# Side-chain swaps in a nanobody against a DUF7344 protein

The target is a DUF7344 domain-containing protein, and the sequence used here may be a single domain of it. Its site spans helices, strands and loops, mixing hydrophobic and aromatic side chains with several acidic ones.

Target sequence: MKYGDDMTPQARTPDDTDTGTDEIPSTTLFAMFANERRQQILAYLIRRPGDVLLGDLAEYIAINEGNATQEWYERICTDLYHSHLPQMRDCGLVTYDLETEAISLSVERGVLSPYLELTTNV

The binder is a nanobody (VHH) whose binding loops are CDR1, CDR2 and CDR3.

Starting design: EVQLVESGGGLVQPGGSLRLSCAASGFFSRFYAMGWFRQAPGQEREFVAAISGPGGRTDYSDSAEGRFTISRDNAKNTVYLQMNSLKPEDTGVYFCARTRSNGGELEWAVWGQGTQVTVSS

Co-folded model of the target and the binder:
């Protein structure tokens, strides 16, 4: 245990997911999950703890959509960068670092479980 | 998949200049950091320079700082290394590399075949 232990006692241990915990309204989560591409983004991120490069995410989506051309891949990158990731970041669902181009979930996976049960596995 | 192909190496005298190019094909975009590494015979591969995906941040090894410049042209999917004031200790095979996320960690994972740079009189 890294934190709780320095330590002393107790802790508040707070949170193992300390700064990533946000209270996102359920209507916002439904809206985010209503888009097929955002479902793929979330499915990818849930299975991969830590940082994920936008380019790797776009490759996953291109393969899943059955169109593995460079042109389609570039369209996906553009769509992620200008549309989906900003929306997901603004509502607190992901963190996206412009300097590293890295993406990570900003919520605990348990927040997402009910909504994942409503979508098909991909 | 992505493939990286380096070019521009050759034989040059001390004090000379070379410009290396790394052309990427396949799934490549501004959303990957790129780097140059080099390896002399019998030695470990060593970091030379790195550039962020958009191109705004660069990092250099101590030996490259001030003499080498990394740049990229994302419209052409190409990364460059301009090498000036070359020294014999710069001799080696130069590799272009791209980052990848693996299990939540970032690593230098996609490598080209390399281009030979020889600095000798």
């Amino acid at each position: 245990m890294k934190y709780g232990d320095d330590m002393t006692p107790q802790a508040r241990t707070p949170d193992d997911t300390d700064t990533g915990t946000d209270e996102i309204p359920s209507t916002t989560l439904f809206a985010m999950f209503a888009n097929e591409r955002r479902q793929q983004i979330l499915a990818y991120l849930i299975r991969r703890p830590g940082d994920v490069l936008l380019g790797d995410l776009a490759e996953y989506i291109a393969i899943n959509e059955g169109n593995a051309t460079q042109e389609w891949y570039e369209r996906i990158c553009t769509d992620l960068y200008h549309s989906h990731l900003p929306q997901m970041r603004d509502c607190g669902l992901v963190t996206y670092d412009l300097e590293t181009e890295a993406i990570s979930l900003s919520v605990e996976r348990g927040v997402l479980s009910p909504y994942l049960e409503l979508t098909t596995n991909v | 998949e992505v493939q990286l192909v380096e070019s521009g190496g050759g034989l040059v005298q001390p004090g000379g200049s070379l410009r290396l190019s790394c052309a990427a094909s396949g799934f490549f975009s501004r959303f990957y950091a790129m780097g140059w590494f080099r390896q002399a015979p019998g030695q470990e591969r060593e970091f030379v320079a790195a550039i962020s995906g958009p191109g705004g941040r660069t990092d250099y090894s101590d030996s490259a700082e001030g003499r080498f410049t990394i740049s990229r042209d994302n419209a052409k999917n190409t990364v460059y290394l301009q090498m000036n004031s070359l020294k014999p200790e710069d001799t080696g095979v130069y590799f272009c590399a791209r980052t990848r996320s693996n299990g939540g960690e970032l690593e230098w994972a996609v490598w080209g075949q390399g281009t030979q740079v020889t600095v000798s009189s």

Residues are numbered sequentially along each chain, not by an antibody scheme. All structures and effects on binding described here are inferred by computation, not measured. Each candidate makes one swap in the running best, initially the starting design, and is compared with it.

## 1. Y32R in CDR1

The first candidate, Y32R, ranks lower than the starting design. The binder's Y32 lies against target L53, G55 and D56, hydrogen-bonding to the backbone of G55 and D56 and to the D56 side chain. Arginine might seem a natural partner for aspartate, but the variant cannot be placed reliably on the target. A positive charge probably cannot replace a flat ring with a well-positioned hydroxyl.

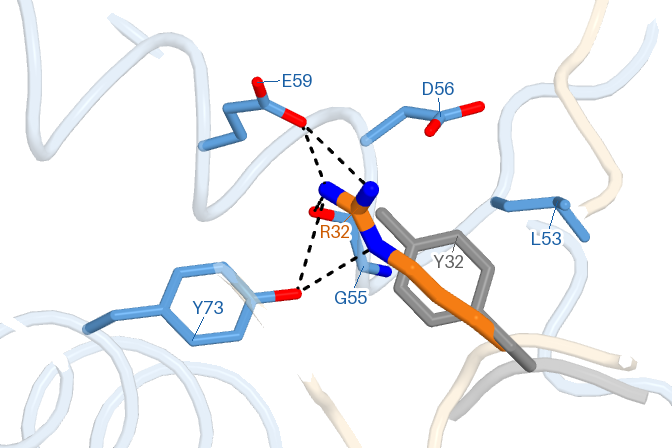
Y32R beside target L53, G55 and D56, with the old side chain in gray, the new one in orange and target residues in blue. Throughout, dashed lines are the polar contacts of just the one model drawn; the discussion ignores those that don't recur across predictions.

## 2. S101A in CDR3

S101A is predicted to diminish binding. The binder's serine touches target V52, hydrogen-bonds to the backbone of L53, and bonds to D56 through both its backbone and its side chain. With alanine, the binding geometry is uncertain. Alanine lacks only the hydroxyl, so the bonds made by that group are the likely loss.

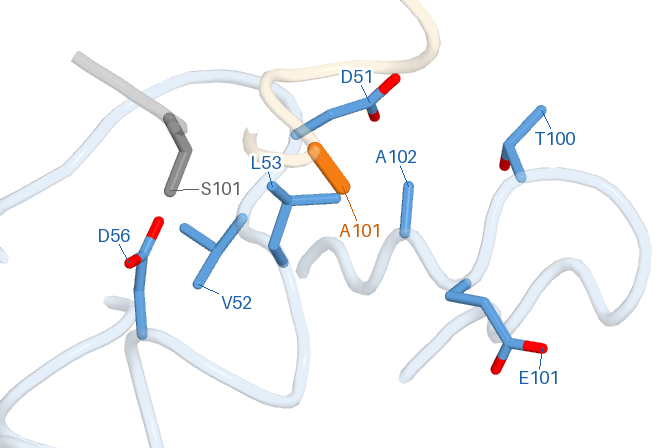
S101A, laid onto the earlier design's pose, near target V52, L53 and D56.

## 3. G26L in CDR1

With G26L, the candidate ranks about the same. The binder's glycine only grazes target Q70, whereas leucine rests against A68, T69 and Q70. Elsewhere, binder R100 gains a salt bridge to target D56. The added contacts bring no clear predicted benefit, and the swap is not kept.

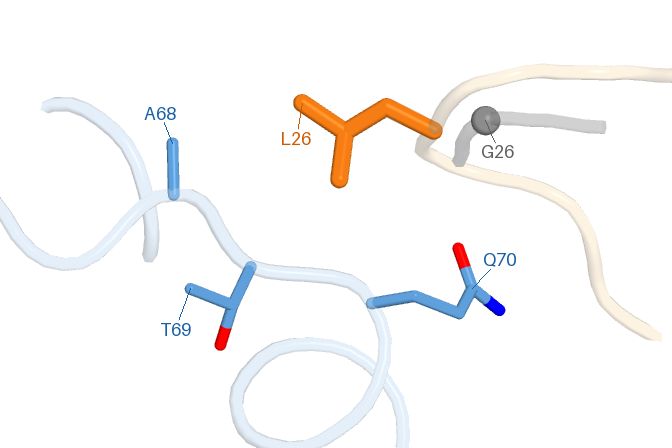
G26L beside target A68, T69 and Q70.

## 4. G26T in CDR1

G26T gives a poorer predicted binder. Glycine's light touch on target Q70 offers little to lose, yet threonine leaves the complex without a dependable model. Size alone is an unlikely cause, since leucine is tolerated. Threonine branches next to the backbone, which may suit this loop less well. The starting design remains the running best.

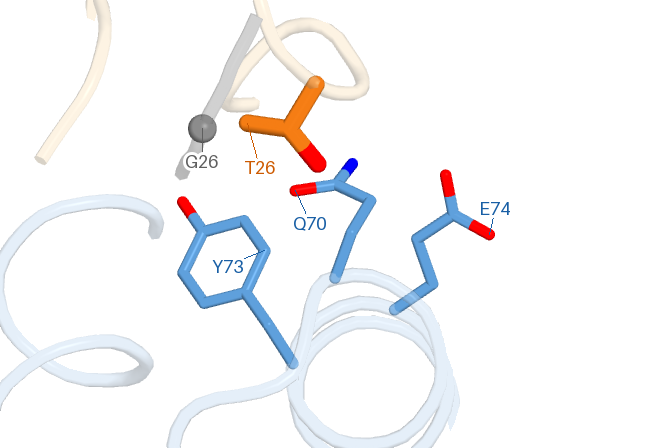
G26T, laid onto the earlier design's pose, near target Q70, Y73 and E74.

## 5. S52R in CDR2

The S52R candidate ranks higher and becomes the running best. The binder's serine scarcely reaches target E99, and arginine makes no consistent target contact, although nearby binder P54 now meets target Y81. These contacts do not fully explain the gain. Arginine may shift the loop or complement the acidic surroundings from a distance.

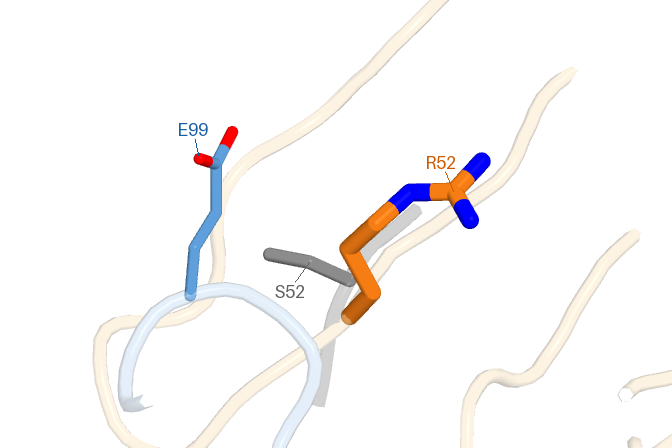
S52R near target E99.

## 6. S101H in CDR3

S101H ranks far lower. Serine fits among target V52, L53 and D56, while histidine yields no trustworthy placement of the binder. Histidine can form hydrogen bonds, but its ring is probably too bulky here. Together with the alanine result, this suggests that the position needs both small size and a hydroxyl.

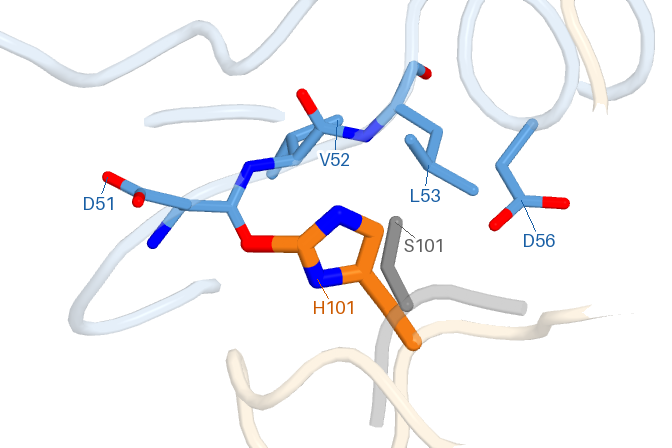
S101H among target D51, V52, L53 and D56.

## 7. L106I in CDR3

L106I is predicted to boost binding, and it joins S52R in the running best. The binder's leucine contacts target L53 alone, whereas isoleucine also reaches D51 and A102. Meanwhile, binder P54 loses its contact with target E101. Leucine and isoleucine are isomers, so the advantage plausibly comes from shape, with the earlier branch fitting this patch more fully.

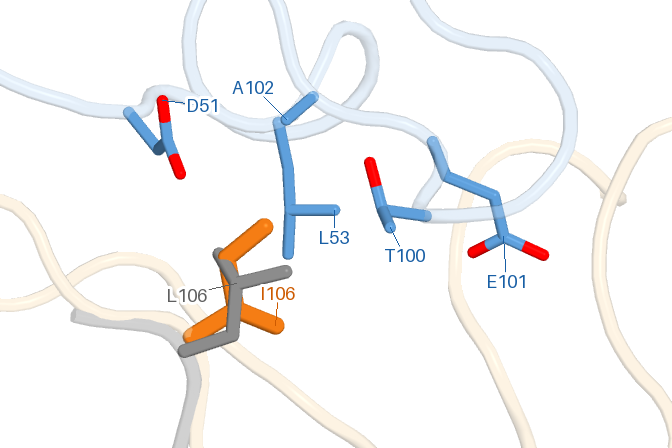
L106I beside target D51, L53 and A102.

## 8. I106T in CDR3

I106T makes a much poorer predicted binder. Threonine retains isoleucine's contact with target L53 but loses D51 and A102. It branches at the same point, yet is shorter and more polar, so branching alone appears insufficient without hydrophobic reach. Isoleucine stays.

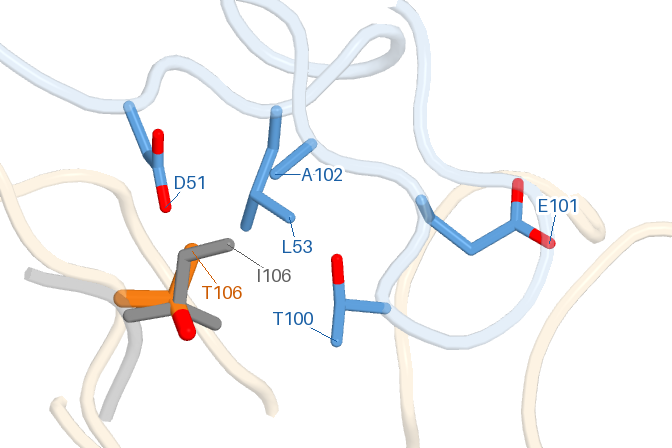
I106T beside target D51, L53 and A102.

## 9. G104Y in CDR3

With G104Y, the design ranks far lower. In the running best, binder G104 forms a backbone-to-backbone hydrogen bond with target D51. The tyrosine variant has no well-defined position on the target. Glycine permits close approach and unusual backbone angles, and a large aromatic side chain could obstruct either.

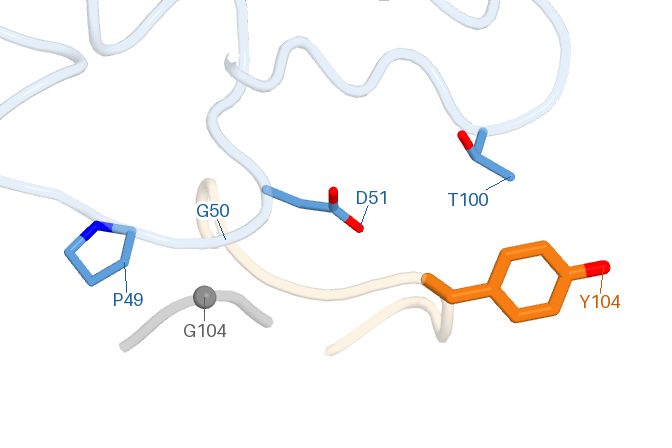
G104Y, laid onto the earlier design's pose, near target P49, G50 and D51.

## 10. F31M in CDR1

F31M is predicted to diminish binding sharply. The binder's phenylalanine nestles against target L54, C77 and Y81, and methionine touches the same residues. Elsewhere, binder R57 loses a hydrogen bond to the backbone of target E99. That loss may contribute, and a flexible chain may also fill this hydrophobic patch less well than a rigid ring does.

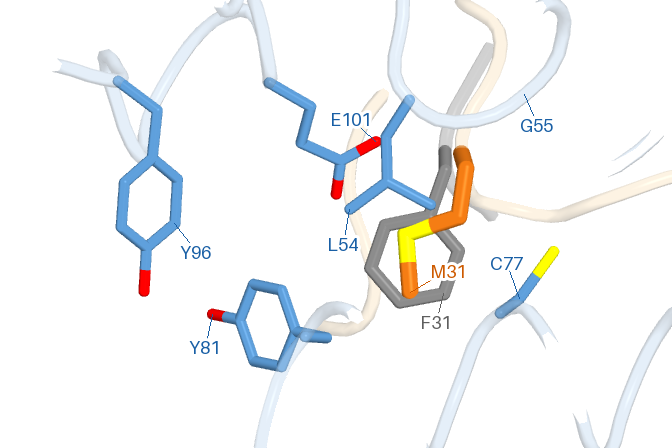
F31M among target L54, C77 and Y81.

## 11. F31L in CDR1

The F31L candidate ranks far lower. Leucine is hydrophobic, which should suit target L54, C77 and Y81, but the modelled complex is too uncertain to assign contacts. With both nonaromatic replacements faring badly, the broad, flat face of phenylalanine seems to matter, and the binder keeps F31.

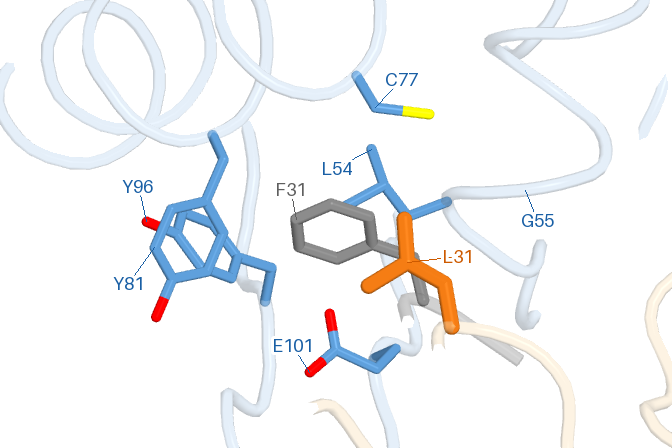
F31L among target L54, C77 and Y81.

## 12. P54F in CDR2

P54F yields a poorer predicted binder. The binder's proline leans on target Y81. Phenylalanine keeps that contact, adds target L54 and makes a backbone hydrogen bond to target E101, but binder R57 loses its bond to the target E99 backbone. Proline's restraint on the loop may be worth more than the extra packing.

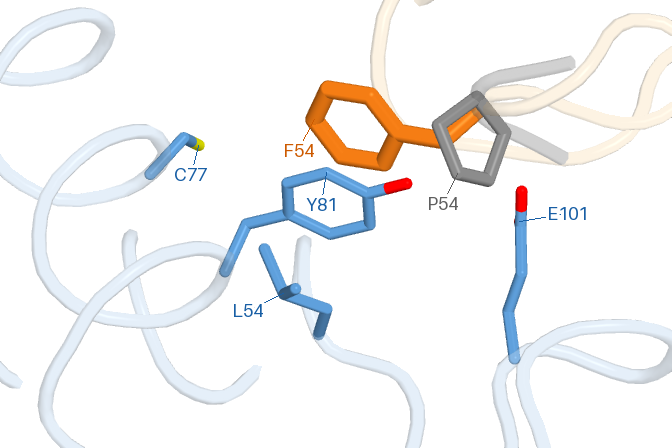
P54F near target L54, Y81 and E101.

## 13. F28Y in CDR1

F28Y ranks much lower than the running best. The binder's F28 hydrogen-bonds to target Q70 through its backbone, which tyrosine could in principle do too, yet no reliable arrangement emerges for the variant. The contacts do not explain why an added hydroxyl costs so much.

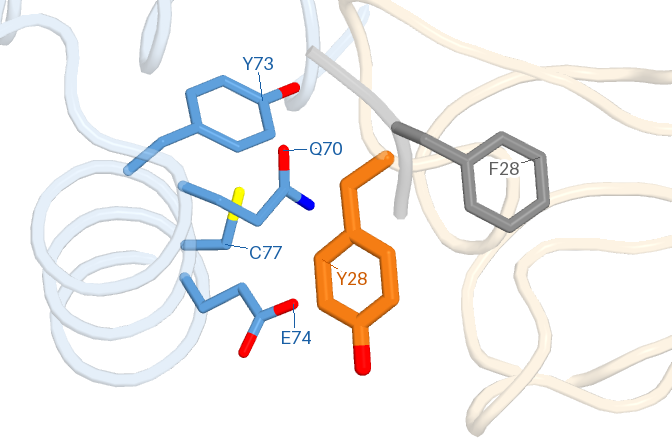
F28Y near target Q70, Y73, E74 and C77.

## 14. R100D in CDR3

R100D gives a better predicted binder and is carried forward. The binder's arginine only brushes target L53 and D56. Aspartate sits close to D56, a pairing of like charges that would normally be unfavorable, while neighboring binder S101 gains packing against target L53. The shorter side chain may let the loop settle closer, but aspartate's own contact does not account for the improvement.

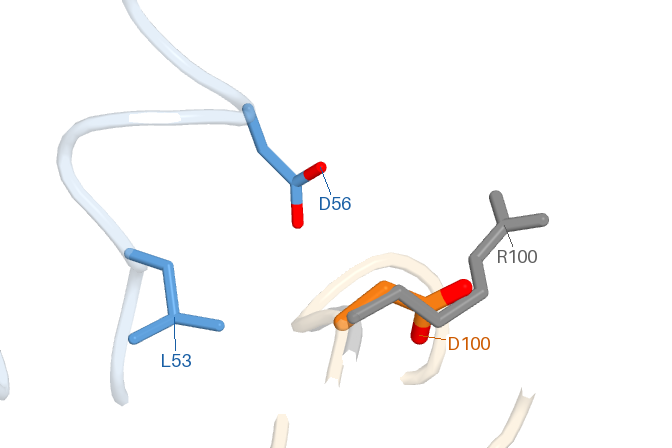
R100D beside target L53 and D56.

## 15. G104K in CDR3

G104K is predicted to diminish binding greatly. The binder's glycine bonds to the backbone of target D51, whereas lysine merely skims G50 and D51. Binder R30 gains a salt bridge with target E74, and binder G103 a backbone hydrogen bond with target G50, but these do not compensate. As with tyrosine, adding a side chain probably disturbs the loop's close fit.

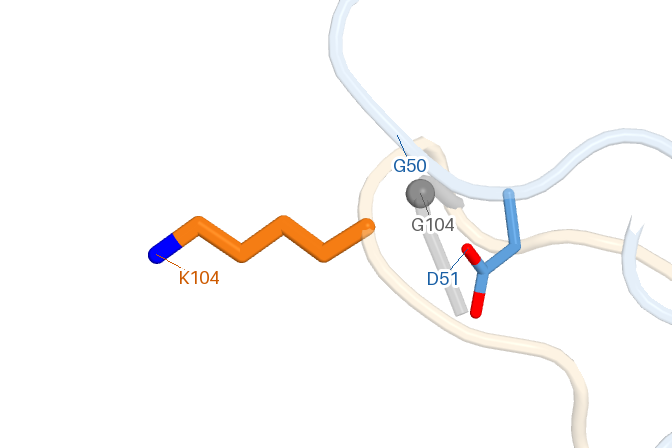
G104K near target G50 and D51, with the old binder laid onto the new pose.

## The resulting design

The overall best design carries S52R, R100D and L106I. It ranks far higher than the starting design, and its interface is predicted with moderate confidence.

Final design: EVQLVESGGGLVQPGGSLRLSCAASGFFSRFYAMGWFRQAPGQEREFVAAIRGPGGRTDYSDSAEGRFTISRDNAKNTVYLQMNSLKPEDTGVYFCARTDSNGGEIEWAVWGQGTQVTVSS

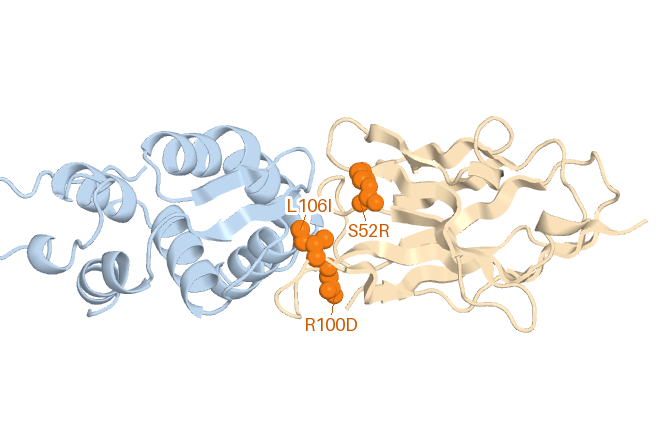
The whole final complex, with the target in pale blue, the binder in pale orange and the side chains that differ from the start as orange spheres.

## What this target wants from a binder

The predictions favor an aromatic CDR1. Binder F31 supplies a ring for the hydrophobic patch at target L54, C77 and Y81, while binder Y32 combines packing with hydrogen bonds around target G55 and D56. Phenylalanine is preferred to tyrosine at binder position 28. Binder F27 and S29 both contact target Y73, though no swap tests them.

In CDR3, the predictions favor a small hydroxyl side chain at 101 to bond with target L53 and D56, glycine at 104 to approach the target D51 backbone, and isoleucine at 106 to cover target D51, L53 and A102. They also favor R52, P54 and D100 in the binder, possibly through effects on loop shape.

The changes to avoid, according to these predictions, are removing the rings at binder positions 31 and 32, altering the serine at 101, adding bulk at 104, and placing threonine at 26 or 106. Although the site is acidic, positive charge is no general route to better predicted binding, and neither is simply adding contacts.